User: The target is the bacterial diversity-generating retroelement protein Avd: MAEDLKLVQKSYDLCQWMFAHTNKFPKSHRFSIAVRIEVLFLDFLEAVSLAEYRRNKLPLLQKADEQLFRLRLLVRLSHAMKFINTNSYEFAAQGLNELGRILGGLIKKQPAA
The starting design is an antibody Fv: VH: QVQLQESGPGLVKPSETLSLTCTVSGFSISSGSWHWVRQAPGKGLEWLGVIRVSIGTNYNTPFTSRLTISVDTSKNQFSLKLSSVTAADTAVYYCARTEPNGLSHWGQGTLVTVSS VL: EIVLTQSPDFQSVTPKEKVTITCRASQSVGKLLHWYQQKPDQSPKLLIKHISELASGIPSRFSGSGSGTDFTLTINSLEAEDAATYYCQQTDSFTETFGQGTKLEIK
How does it sit on Avd?

Model: It lies against a mostly helical patch. All structures and outcomes here are computed from modelled complexes, not measured. Antibody residues carry H: or L: for heavy or light chain, unprefixed residues are Avd's, and numbering is sequential along each chain.

Asn87 is central, hydrogen bonding with H:Arg52, H:Asn101, L:Glu96 and the L:Thr91 backbone. L:Lys31, L:Leu32 and L:His50 gather around Phe91. L:Asp92 hydrogen bonds to His21 and forms a salt bridge with Lys24, while L:Ser93 and L:Phe94 meet the loop residue Asn85. H:Arg52 also pairs with Glu90, H:Ile55 rests on His79, and H:Pro100 lies against Glu90 and Gln94.

User: What does H:Ser33Thr + H:Arg52Gln + H:Asn101Gln do?

Model: It gives a predicted loss against the parent, meaning the best design so far. Neutral glutamine cannot keep the H:Arg52 salt bridge, and lengthening H:Asn101 may spoil its bond to the Asn87 backbone. The mutant has no reliable pose, however, and no single replacement can be blamed.

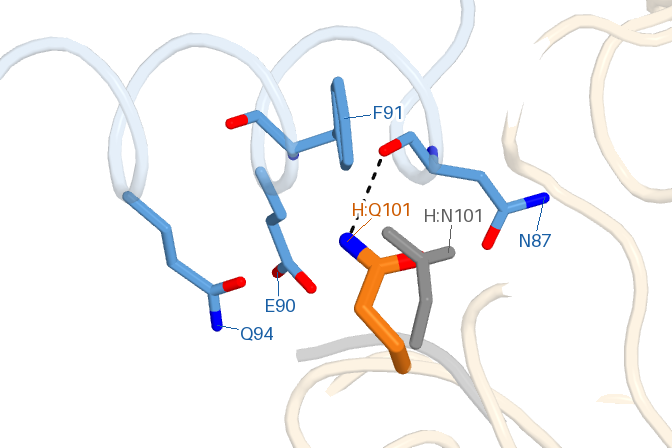
H:Asn101Gln near Asn87, Glu90 and Phe91, with the old side chain gray, the new one orange and target residues blue. Here and below, any dashes link polar atoms that lie close in one sampled model; the text follows the consensus of the predictions, so the two can differ.

User: And L:Glu96Asp?

Model: The calculation disfavors it. Aspartate keeps the charge but is one carbon shorter, so it may fail to reach Asn87. The modelled complex is too uncertain to confirm that.

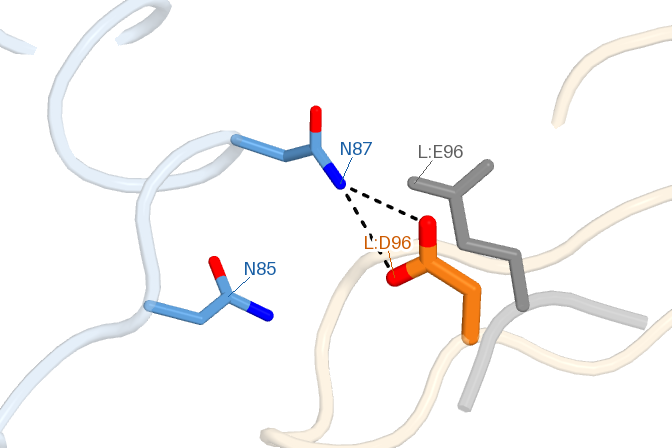
L:Glu96Asp beside Asn85 and Asn87.

User: How about H:Arg52Lys + L:Lys31Ile + L:Asp92Thr?

Model: This is a predicted loss, with no dependable placement. Threonine lacks the charge that pairs L:Asp92 with Lys24, branched isoleucine may fit Trp17 and Phe91 less well than a flexible lysine, and lysine offers fewer hydrogen bonding options than H:Arg52. Any of these could contribute.

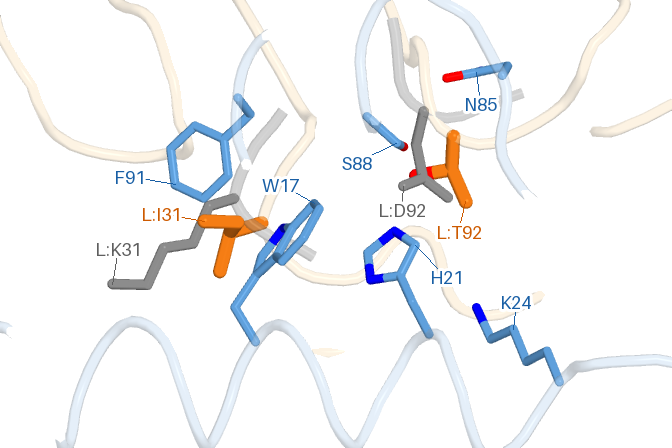
L:Asp92Thr and L:Lys31Ile with Trp17, His21, Lys24 and Phe91.

User: What happens with H:Arg52Asn + L:Thr91Asn + L:Ser93Gly?

Model: The mutant is disfavored, and its contacts are unresolved. Plausibly, asparagine cannot replace the H:Arg52 links to Asn87 and Glu90, while the light-chain replacements loosen a loop whose backbone bonds to Asn85 and Asn87.

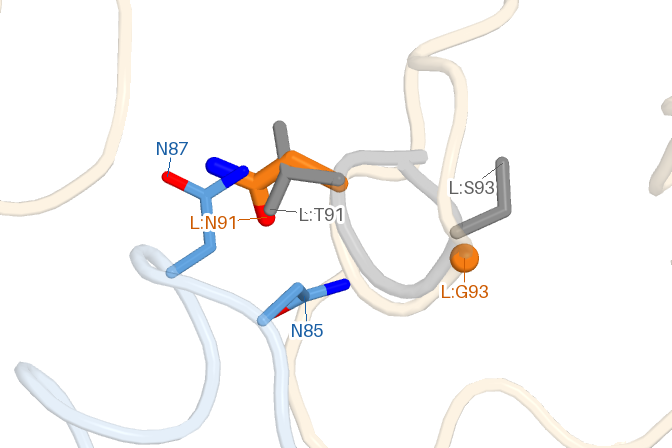
L:Thr91Asn and L:Ser93Gly near Asn85 and Asn87.

User: And L:Ser93Thr?

Model: The prediction is essentially unchanged, so the parent stays. Both residues bond to Asn85 through their backbone, which may explain why an added methyl group matters little.

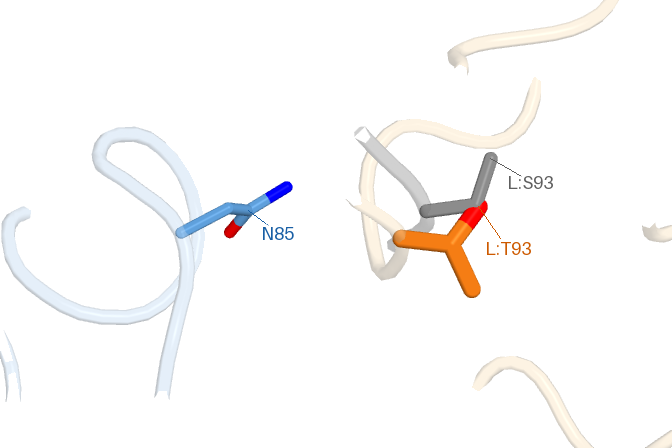
L:Ser93Thr next to Asn85.

User: What about H:Asn101His + L:Phe94Tyr + L:Glu96Ser?

Model: A predicted loss follows. In the parent, H:Asn101 and L:Glu96 bond to Asn87, and L:Phe94 rests on Asn85. A bulkier histidine and a much shorter serine could disturb the Asn87 bonds, but no trustworthy pose shows it.

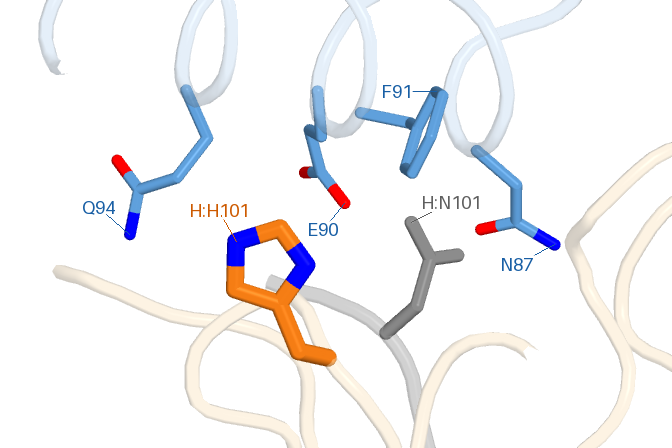
H:Asn101His with Asn87, Glu90, Phe91 and Gln94.

User: How does L:Gly30Ser fare?

Model: It brings a predicted gain and becomes the parent. Glycine has no steady target contact, whereas the serine's backbone hydrogen bonds to Trp17. Being less flexible, serine may hold the loop in a shape that suits this bond.

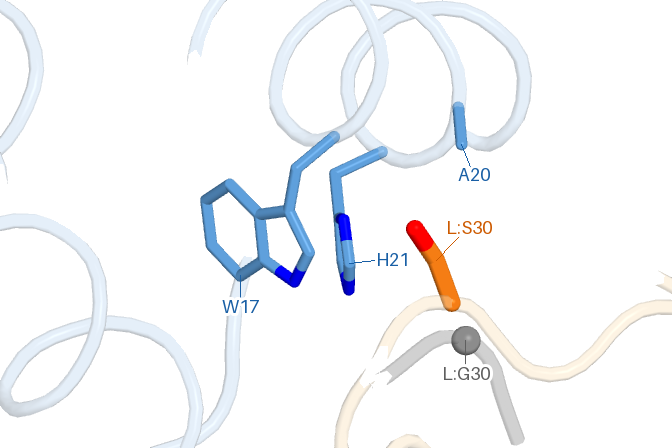
L:Gly30Ser near Trp17, Ala20 and His21.

User: What does L:Ser28Tyr + L:Thr91Val + L:Asp92Thr do to that parent?

Model: It causes a large predicted loss. The parent engages Lys24 through the L:Ser28 backbone and the L:Asp92 charge, and both Asn85 and Asn87 through the L:Thr91 backbone. Removing the charge while altering both loops may unravel this network, though the mutant cannot be placed with confidence.

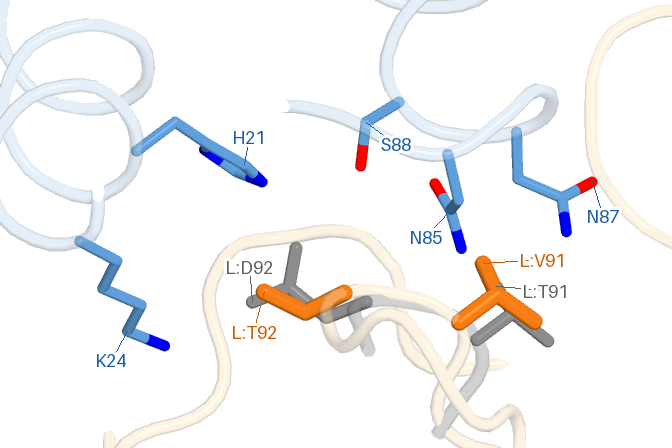
L:Asp92Thr and L:Thr91Val with His21, Lys24, Asn85 and Asn87.

User: And H:Arg52Gln + H:Ile55Glu + L:Phe94Asp?

Model: The calculation favors it, and all three replacements carry forward. L:Asp94 trades phenylalanine's packing against Lys82, Ile84 and Asn85 for a hydrogen bond to Asn85. H:Gln52 still touches Thr86 but drops the Asn87 bond, and H:Glu55 only grazes His79 and Thr86.

Elsewhere, L:Ser30 now bonds to Trp17 through its side chain instead of its backbone, L:Leu32 leaves Ser88, and L:Thr91 loses its Asn85 bond. A polar partner may suit Asn85, but with so much lost, the contacts do not fully explain the gain.

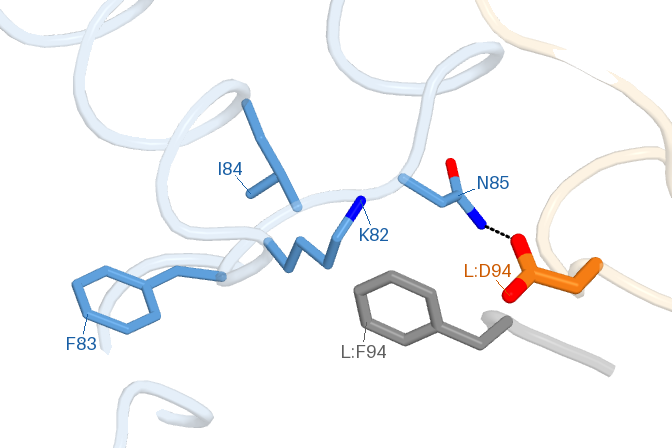
L:Phe94Asp beside Lys82, Ile84 and Asn85.

User: What about L:Thr91Ile?

Model: It is disfavored. The backbone bond to Asn87 survives, and isoleucine adds packing against that residue, so the contacts offer no clear reason. The site may prefer threonine's smaller size or its hydroxyl.

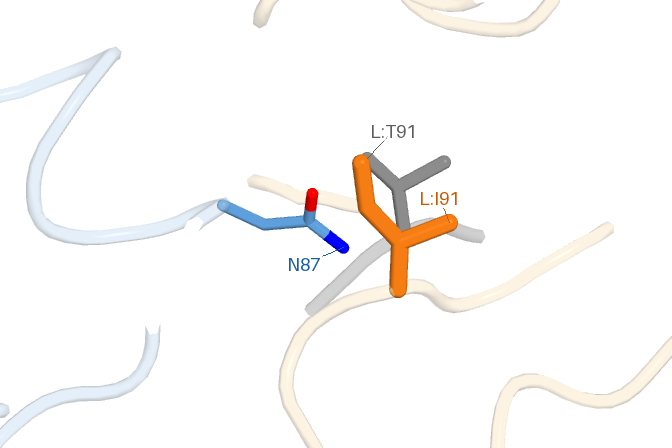
L:Thr91Ile next to Asn87.

User: How does L:Leu32Phe compare?

Model: The predicted loss is large. Leucine fits against Asn87 and Phe91, while the mutant finds no convincing pose. A bigger, rigid ring probably crowds this central part of the interface.

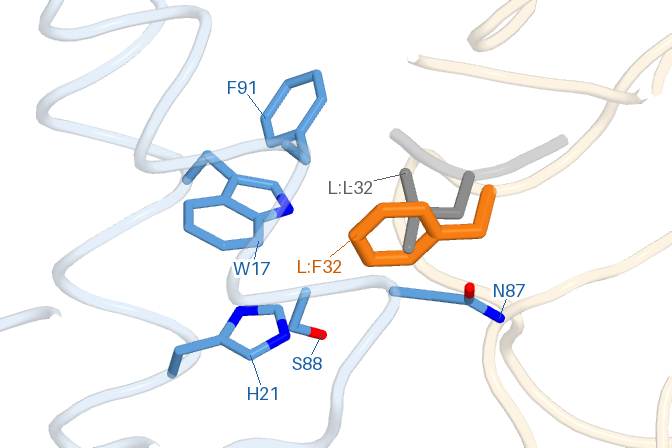
L:Leu32Phe among Trp17, Asn87, Ser88 and Phe91.

User: And H:Ser33Asp + H:Gln52His + H:Asn101Ser?

Model: This is a predicted gain, and the mutant becomes the parent. H:His52 keeps the Thr86 packing. However, H:Asp33 puts a like charge near Glu90, which serine only brushes, and H:Ser101 gives up the bond to the Asn87 backbone for a faint touch on Phe91. L:Asp94 also loses its Asn85 bond. These contacts do not account for the gain, which belongs to the set as a whole.

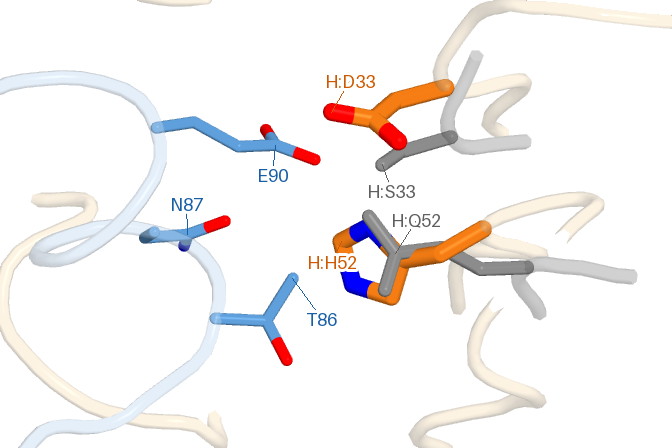
H:Gln52His and H:Ser33Asp with Thr86, Asn87 and Glu90.

User: What happens with H:Asp33Phe + H:Glu55Ser + H:Pro100Glu?

Model: The calculation strongly disfavors it and leaves its placement uncertain. Replacing H:Pro100 removes a rigid ring from Glu90 and Gln94 and may bring charge repulsion, while H:Phe33 could be too bulky beside Glu90. H:Glu55 has little contact to lose.

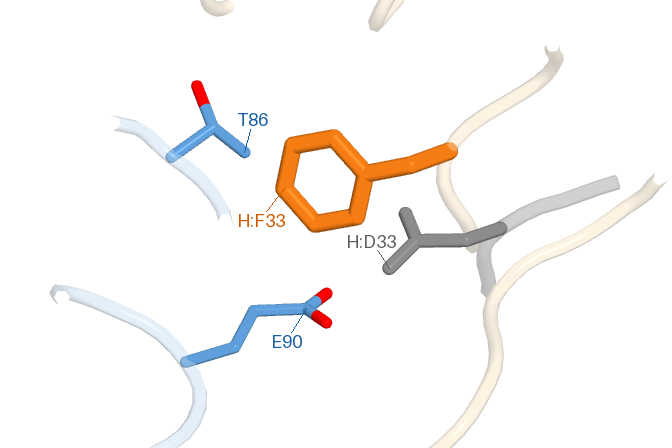
H:Asp33Phe near Thr86 and Glu90.

User: And H:Pro100His alone?

Model: It comes out about level, so the parent keeps proline. Histidine retains the packing against Gln94 but not Glu90, suggesting that proline itself is not essential.

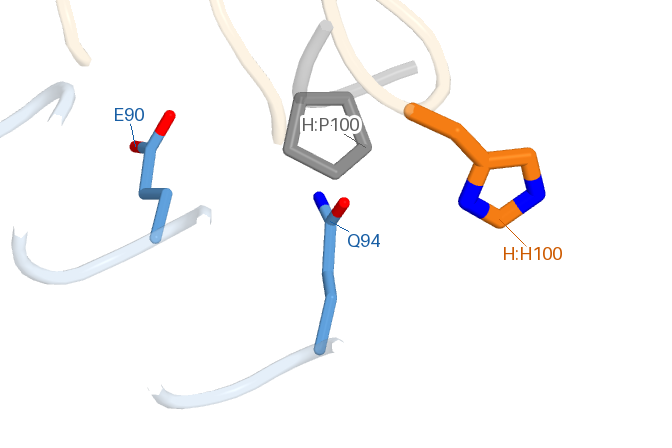
H:Pro100His beside Glu90 and Gln94.

User: What about H:Asp33Met + L:Thr91His + L:Asp92Asn?

Model: It gives a large predicted loss, without a reliable pose. Methionine removes the like charge near Glu90, but the other replacements alter the stretch whose backbone bonds to Asn87 and Asn85. Crowding by L:His91 is one possible cause, though it is not isolated here.

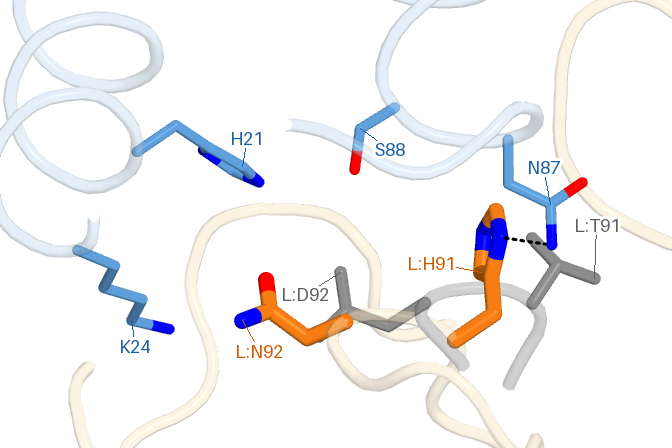
L:Asp92Asn and L:Thr91His with His21, Lys24, Asn87 and Ser88.

User: Which design ranks highest overall?

Model: The one carrying H:Ser33Asp + H:Arg52His + H:Ile55Glu + H:Asn101Ser + L:Gly30Ser + L:Phe94Asp. It shows a large predicted gain over the start, and its interface is modelled with moderate confidence.

Its sequence is: VH: QVQLQESGPGLVKPSETLSLTCTVSGFSISSGDWHWVRQAPGKGLEWLGVIHVSEGTNYNTPFTSRLTISVDTSKNQFSLKLSSVTAADTAVYYCARTEPSGLSHWGQGTLVTVSS VL: EIVLTQSPDFQSVTPKEKVTITCRASQSVSKLLHWYQQKPDQSPKLLIKHISELASGIPSRFSGSGSGTDFTLTINSLEAEDAATYYCQQTDSDTETFGQGTKLEIK

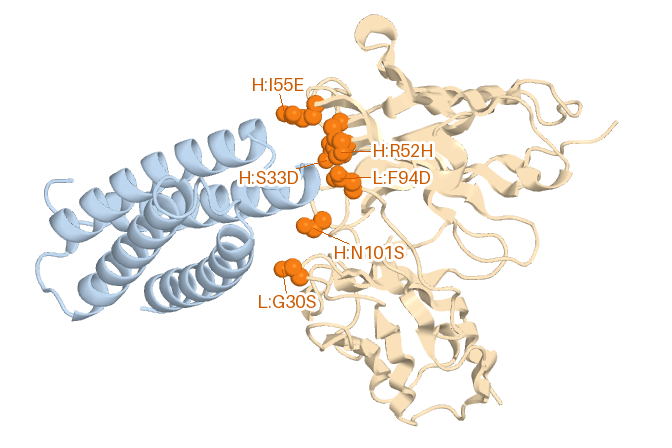
The whole final complex, with Avd pale blue, the antibody pale orange and side chains that differ from the start as orange spheres.

User: So what does Avd want from a binder?

Model: The predictions favor an interface carried mainly by the light chain. The aromatic Trp17 and Phe91 suit a small hydrogen bonding residue, L:Ser30, alongside packing from L:Lys31, L:Leu32 and L:His50. Asn85 and Asn87 suit backbone bonds from L:Asp92 and L:Thr91, with full-length L:Glu96 reaching Asn87.

On the heavy chain, H:His52 covers Thr86, and either proline or histidine at H:100 covers Gln94. H:Asp33, H:His52, H:Glu55, H:Ser101 and L:Asp94 are favored only in combinations, so their individual value is uncertain, but the starting salt bridge to Glu90 appears dispensable.

The predictions argue most clearly against phenylalanine at L:32, and also against isoleucine at L:91 and a shorter acid at L:96. Every mutant that replaces L:Asp92 is disfavored too, though always alongside other replacements, so keeping it is the cautious choice.